Client: The target is an AhpC/TSA family protein from Thermoflexibacter ruber: MKKICKNRFPKILFFIQTLFIVSCISTSKDPEQEYINFKKFLQEEVKLRQSSKNRYLIFLLREENCSCKEANLHFVNKIIENNTDFDIVIIVKKEKDSKIQNAFTAKDRVLTYFEDETKLLEKHGNIFVVDKVFVLENEKLTRVFHLDKEHYEDIEKFLNVADE

The starting design is a 79-residue minibinder: SPSEELKEVLKEAFKSDKGREFFIIVFSDYPLSDDYLSKAVYNFLKKMGFDISLETVKEGLKEFSESGEDDIIDFLESQ

A model of the two together, with the target as the first chain:
């Protein structure tokens, strides 16, 4: 039971499930090791290309996230179309026969588009339960966001500040 | 106060790349009131060699969240 309480259920069900789940489940993940493994995945499989900006927005997208998949893809397209200061990297945890790549309208503005068809993320020990955005500047992590409707404004605010 | 003690420890831990990455990740994934977050922060700080109790970490994070400051990572980066 590794993926509990990350998704937004109805408030009543969420409170009841949270009470039962929190009392029964040890959170077993080591966030330090998970990010170390993610960095190795970026280096070994994605092989980010060097760019003159040295500033990356890395979108980690799941096909089976519990939020509205269309809303997240629409938001990502909005960012791709309006961003001028970051190189865009899209990583998709692809399920068999997915056509998620067809959802991106400005794909030529993306520095790296990587589809993980063979579960390489999981083989590196990365188990992400939500879509995420990682911000790397000069090879250092500066921010991580959950990618969902509740965080769209926070991401946009950061990008406006970072553009100045 | 627990908040001030925690802030001093976090500022020092945040100077290393390892501490910076850890805190950016865990504070993005959990609200400051989350018991798992408090335990994760405590265990990481102990592993780094800091002498701070779990209770001080819990109360410090609670006081920070109640102080009206916007974002703990913004605070740490301003140091």
């Amino acid at each position: 039971m590794k993926k509990i309480c990350k998704n937004r259920f109805p408030k009543i069900l969420f409170f009841i499930q949270t009470l039962f789940i929190v009392s029964c489940i040890s959170t077993s993940k080591d966030p330090e090791q998970e990010y170390i493994n993610f960095k190795k995945f970026l280096q070994e499989e994605v092989k980010l290309r060097q760019s003159s900006k040295n500033r990356y927005l890395i979108f980690l997208l799941r096909e089976e996230n519990c939020s509205c998949k269309e809303a997240n893809l629409h938001f990502v397209n909005k960012i791709i179309e309006n961003n001028t200061d970051f190189d865009i990297v899209i990583i998709v945890k692809k399920e068999k026969d997915s056509k998620i790549q067809n959802a991106f309208t400005a794909k030529d503005r993306v520095l790296t588009y990587f589809e993980d068809e063979t579960k390489l993320l999981e083989k590196h020990g990365n188990i992400f339960v939500v879509d995420k955005v990682f911000v790397l500047e000069n090879e250092k992590l500066t921010r991580v966001f959950h990618l969902d409707k509740e965080h769209y404004e926070d991401i946009e605010k950061f990008l406006n500040v970072a553009d100045e | 106060s627990p908040s001030e003690e925690l802030k001093e420890v976090l500022k020092e831990a945040f100077k290393s790349d390892k501490g910076r990455e850890f805190f950016i990740i865990v504070f993005s994934d959990y609200p400051l009131s989350d018991d798992y977050l408090s335990k994760a922060v405590y265990n990481f700080l102990k592993k780094m060699g800091f002498d701070i109790s779990l209770e001080t970490v819990k109360e410090g994070l609670k006081e920070f969240s109640e102080s009206g400051e916007d974002d703990i990572i913004d605070f740490l980066e301003s140091q």

How does it sit?

Consultant: All the structures and changes in binding here are predictions, not measurements. The binder's second helix lays I24 against target L141, T142 and R143, and I25 against target Y35 and L141. Salt bridges surround them, pairing binder D17, E21, D29 and K47 with target K140, K39, K132 and E32 respectively. Binder D74 and E77 both pair with target R143.

Client: In the first trial, does D71N tighten or loosen binding?

Consultant: Seemingly neither, by the prediction. This binder loop position makes no lasting contact as aspartate or asparagine, so its charge probably matters little here. The starting design stays.

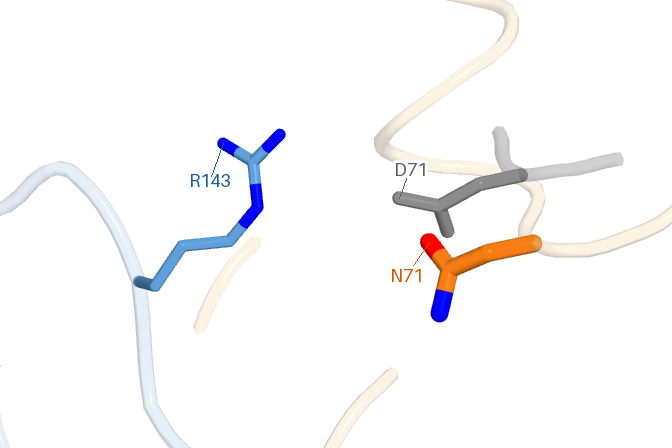
D71N near target R143, with the old side chain gray, the new one orange and the target blue. Only one of the repeated predictions is pictured each time, with dashes for its possible hydrogen bonds; some don't hold up in repeat predictions, and the text doesn't count them.

Client: How does S3A+I25F+V26H+E77D stack up against the best design so far?

Consultant: Roughly level in predicted binding, so it is not kept. Binder F25 retains target Y35 and L141 and also reaches E34, F38, F128 and F134. Binder H26 adds a hydrogen bond to the backbone of target P31, while position 3 stays out of contact. However, the shorter D77 loses target R143, and binder E21 loses its salt bridge to target K39. Gains and losses may cancel.

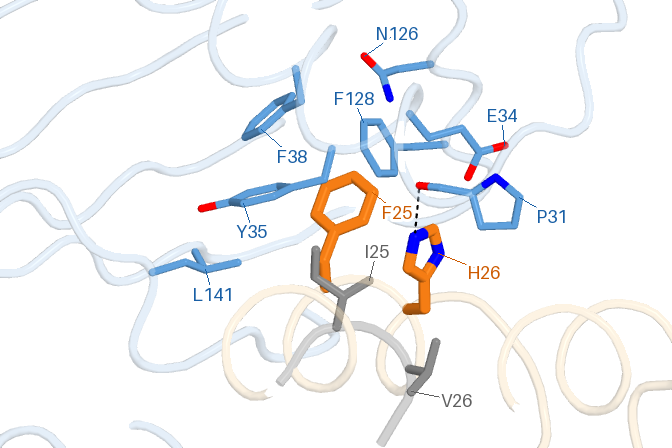
I25F and V26H with target P31, E34, Y35, F38, F128 and L141.

Client: Does D29G weaken or strengthen the association?

Consultant: It weakens it greatly in the prediction. Binder D29 pairs with target K132 and hydrogen-bonds to H146, and with glycine the binder cannot be placed reliably. This design may depend on those links, or suffer from a floppier loop.

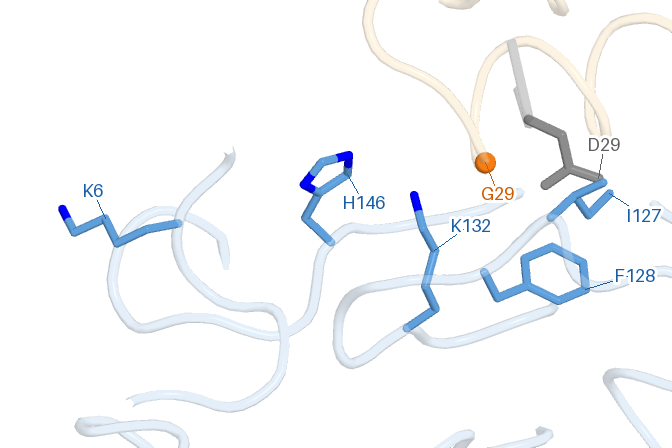
D29G with target I127, F128, K132 and H146.

Client: With R20I+I24S+Y36I+F44Y, is binding tightened or loosened?

Consultant: Loosened severely, as modelled, with no trustworthy arrangement left. The mutations remove side chains that hydrogen-bond to the target backbone at L141 and K29, shrink the nonpolar I24 to a polar serine, and add a hydroxyl to the ring beside target E32. Any of these could contribute.

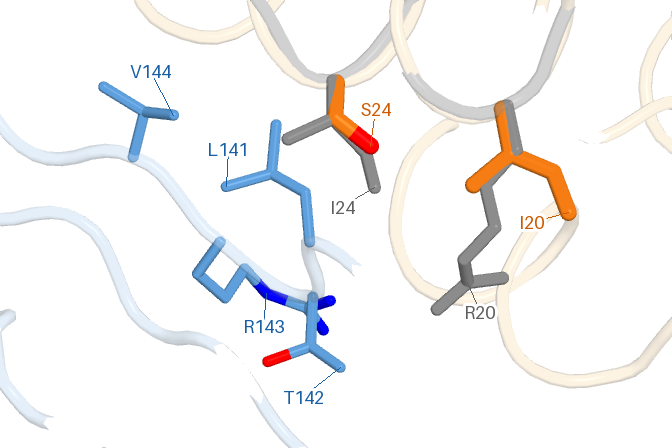
I24S and R20I overlaid on the earlier pose, with target L141, T142, R143 and V144.

Client: Where does I24K+E77K stand against the best design so far?

Consultant: Far behind on predicted binding, and its placement is uncertain. Binder I24 and E77 both touch target R143. Lysines would put positive charges beside that arginine, plausibly trading packing and a salt bridge for repulsion.

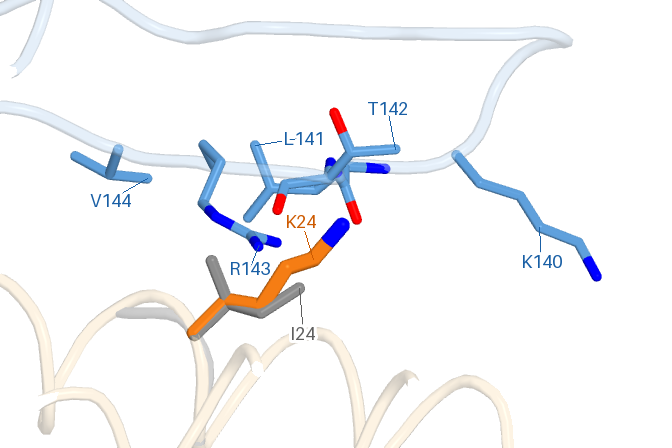
I24K overlaid on the earlier pose, with target residues K140 through V144.

Client: Does I24P+I25T weaken or strengthen the association?

Consultant: It is expected to weaken it sharply, and no convincing complex emerges. Both isoleucines normally rest against target L141. Proline tends to disrupt a helix and threonine offers less nonpolar surface, so the central packing probably suffers.

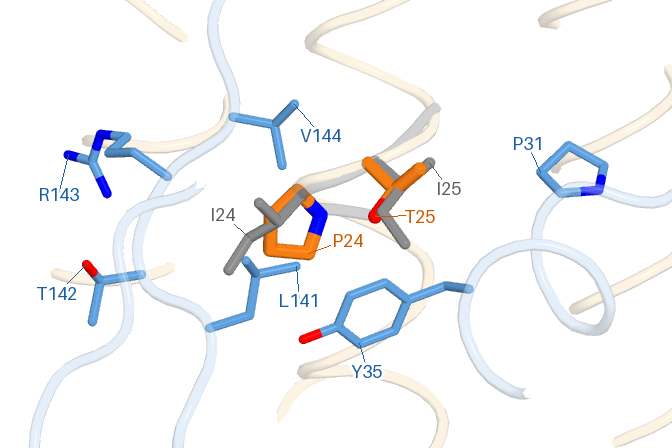
I25T and I24P overlaid on the earlier pose, with target Y35, L141, T142 and R143.

Client: Is binding tighter or looser with the binder's P31N?

Consultant: Apparently neither, as computed. Neither proline nor asparagine holds on to the target from this loop position. The starting design remains the best design so far.

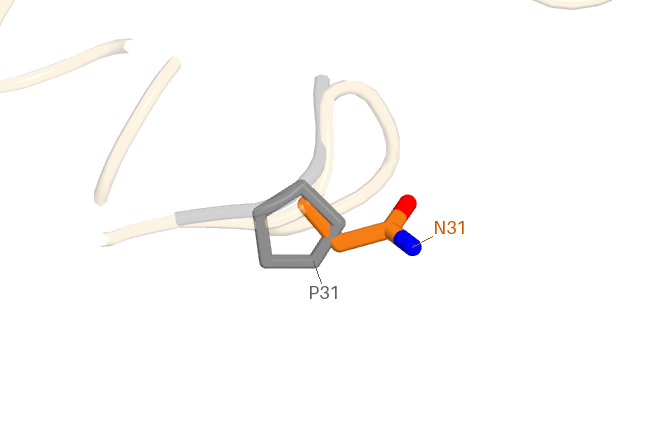
Binder P31N, with no target residue near enough to draw.

Client: How does D17S+E21Q+I24V+E77W compare?

Consultant: It falls behind in predicted binding. Binder V24 keeps the same neighbours, Q21 still touches target Y35, and W77 meets target T142. But the three replaced acids lose their salt bridges to target K140, K39 and R143. Binder D71 picks up R143, which seems insufficient compensation along this positively charged surface.

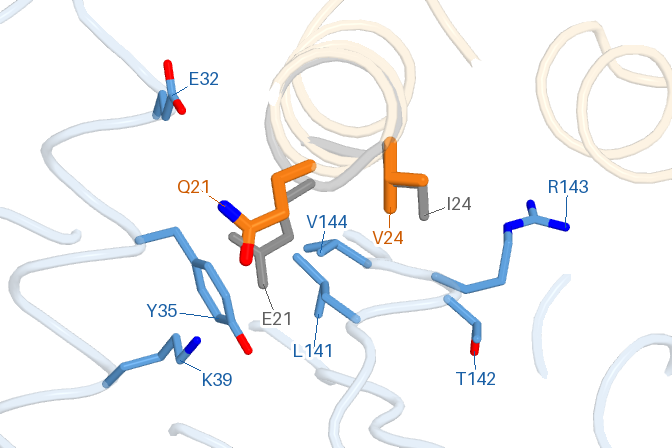
I24V and E21Q with target Y35, K39, L141, T142 and R143.

Client: Does E21D+D29H weaken or strengthen the association?

Consultant: It weakens it, according to the prediction. Binder D21 preserves the contacts with target Y35 and K39. Binder H29 replaces the salt bridge to target K132 with a hydrogen bond and loses target H146. That makes position 29 the likelier cause, though this trial doesn't separate the mutations.

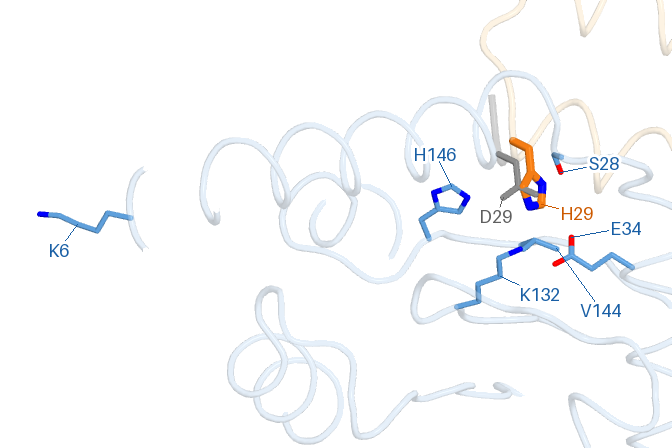
D29H with target K132, V144 and H146.

Client: With I25F+D29G+P31N+Y36R, is binding tightened or loosened?

Consultant: Tightened, by the look of the prediction, and this becomes the best design so far. The binder shifts, and F25 extends beyond target Y35 and L141 to E34, F38 and I127, a largely nonpolar patch suited to a ring. Binder G29 only grazes target K132, and binder N31 stays clear. Binder R36 gives up tyrosine's hydrogen bond to the backbone of target K29 and lies against that lysine, despite their like charges, and against target P31.

The shifted fit may explain why D29G is now tolerated. No single mutation earns the credit, especially as I25F also appears in an earlier trial that comes out level.

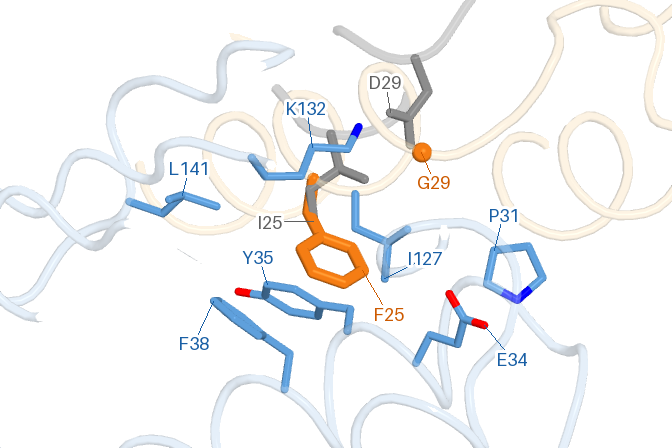
I25F and D29G with target E34, Y35, F38, I127, K132 and L141.

Client: How does adding V26H stack up against that design?

Consultant: Far behind it in computed binding. Valine rests on target P31, whereas histidine hydrogen-bonds to target E34 instead. Binder E21 also loses its salt bridge to target K39 and its packing on K140 and L141, suggesting that the larger residue unsettles the helix in this setting.

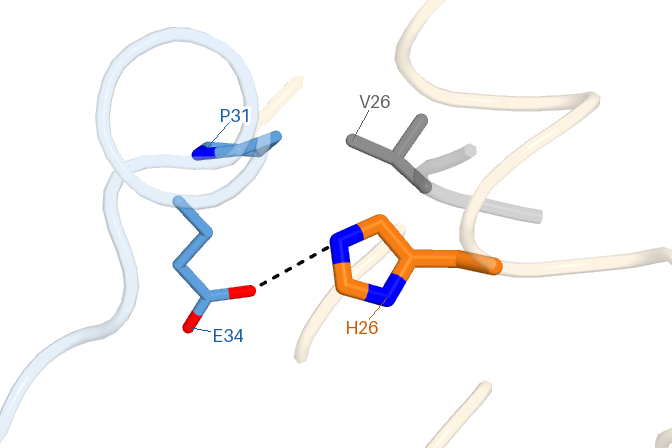
V26H with target P31 and E34.

Client: Does K47F+D71N weaken or strengthen the association?

Consultant: It weakens it greatly, as modelled, leaving no dependable placement. Phenylalanine cannot reproduce binder K47's salt bridge to target E32. Binder D71 only brushes target R143, and D71N makes little difference in the starting design, so suspicion falls mainly on K47F.

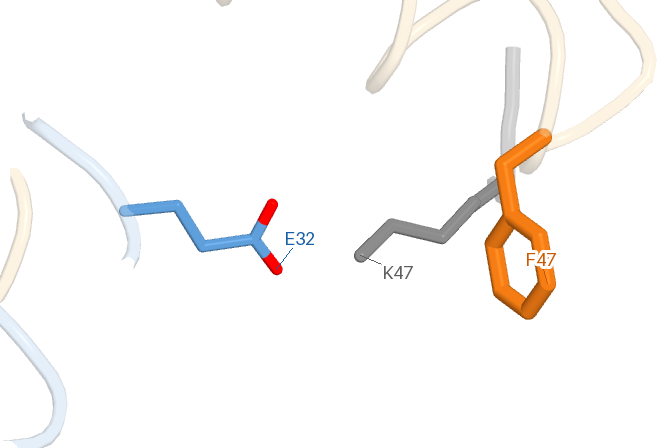
K47F overlaid on the earlier pose, with target E32.

Client: Does F75Y tighten or loosen binding?

Consultant: Seemingly neither, in the prediction. Neither ring engages the target steadily from this spot in the binder's fifth helix, and the mutation is not carried forward.

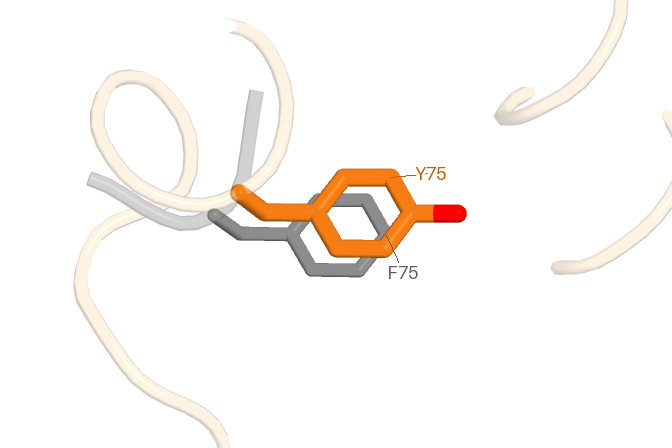
F75Y, with no target residue near enough to draw.

Client: How does F22A+V26H fare against the best design so far?

Consultant: It comes out ahead in predicted binding, and both mutations are kept. Binder A22 still touches target E32 but lets go of Y35. The binder shifts, and H26 now lies against target P31 and E34, hydrogen-bonding to the P31 backbone. Binder F25 exchanges target I127 for F128, while binder S28 trades a hydrogen bond to target K132 for bonds to R143 and the V144 backbone.

Since V26H alone does so poorly on the same design, F22A makes the difference, perhaps by giving the helix room to settle with histidine. Its effect without H26 is unknown.

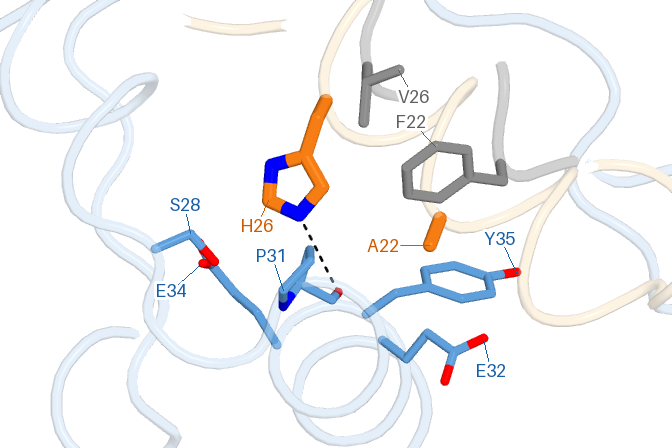
F22A and V26H with target P31, E32, E34 and Y35.

Client: Does G19V weaken or strengthen the association?

Consultant: It is predicted to strengthen it, so it is kept. Both glycine and valine only skim target E32. Binder M48 gains contact with target P31, but binder R20 and D70 approach like charges on target K140 and D154. The contacts don't clearly explain the gain, though replacing glycine may steady the helix.

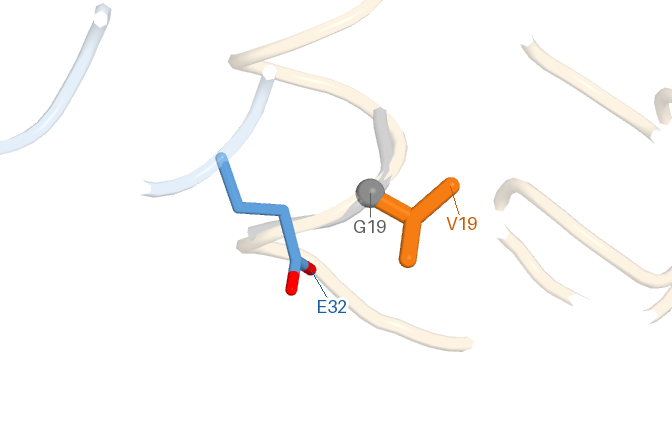
G19V with target E32.

Client: Which design is best overall?

Consultant: The one carrying G19V+F22A+I25F+V26H+D29G+P31N+Y36R, with a confidently modelled interface and far better predicted binding than the start. Its sequence is: SPSEELKEVLKEAFKSDKVREAFIFHFSGYNLSDDRLSKAVYNFLKKMGFDISLETVKEGLKEFSESGEDDIIDFLESQ

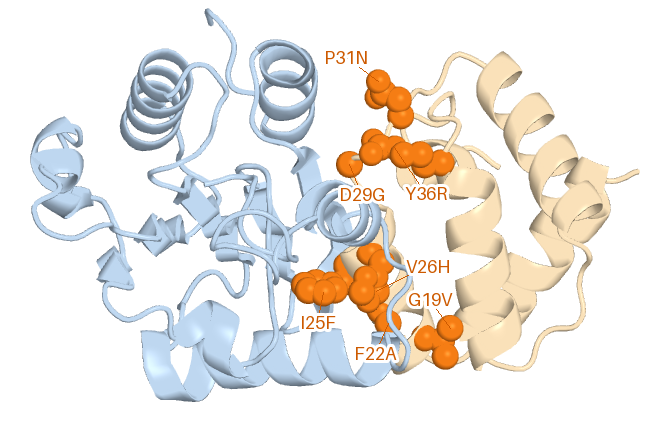
The final complex, with the target pale blue, the binder pale orange and side chains that differ from the start as orange spheres.

Client: What does this target want from a binder?

Consultant: The predictions favor an intact helix with a nonpolar centre: binder I24 against the target strand from L141 to R143, and F25 among target Y35, F38, F128 and F134. Around it they favor acids facing the target's positive charges, with binder D17 at target K140 and binder D71 and D74 at target R143. Binder E21 and S28 supply hydrogen bonds to the target strand's backbone, while binder H26, F44, K47 and M48 gather around target P31.

Some choices depend on their company. Binder H26 is favored with a small residue at 22, G29 only alongside the mutations that accompany a shifted fit, and valine over glycine at 19 in the design containing both. Although the evidence comes from combined mutations, the predictions argue against polar residues or proline at binder position 24, an aromatic replacement for K47, stripping away the surrounding acids, and placing positive charges beside target R143.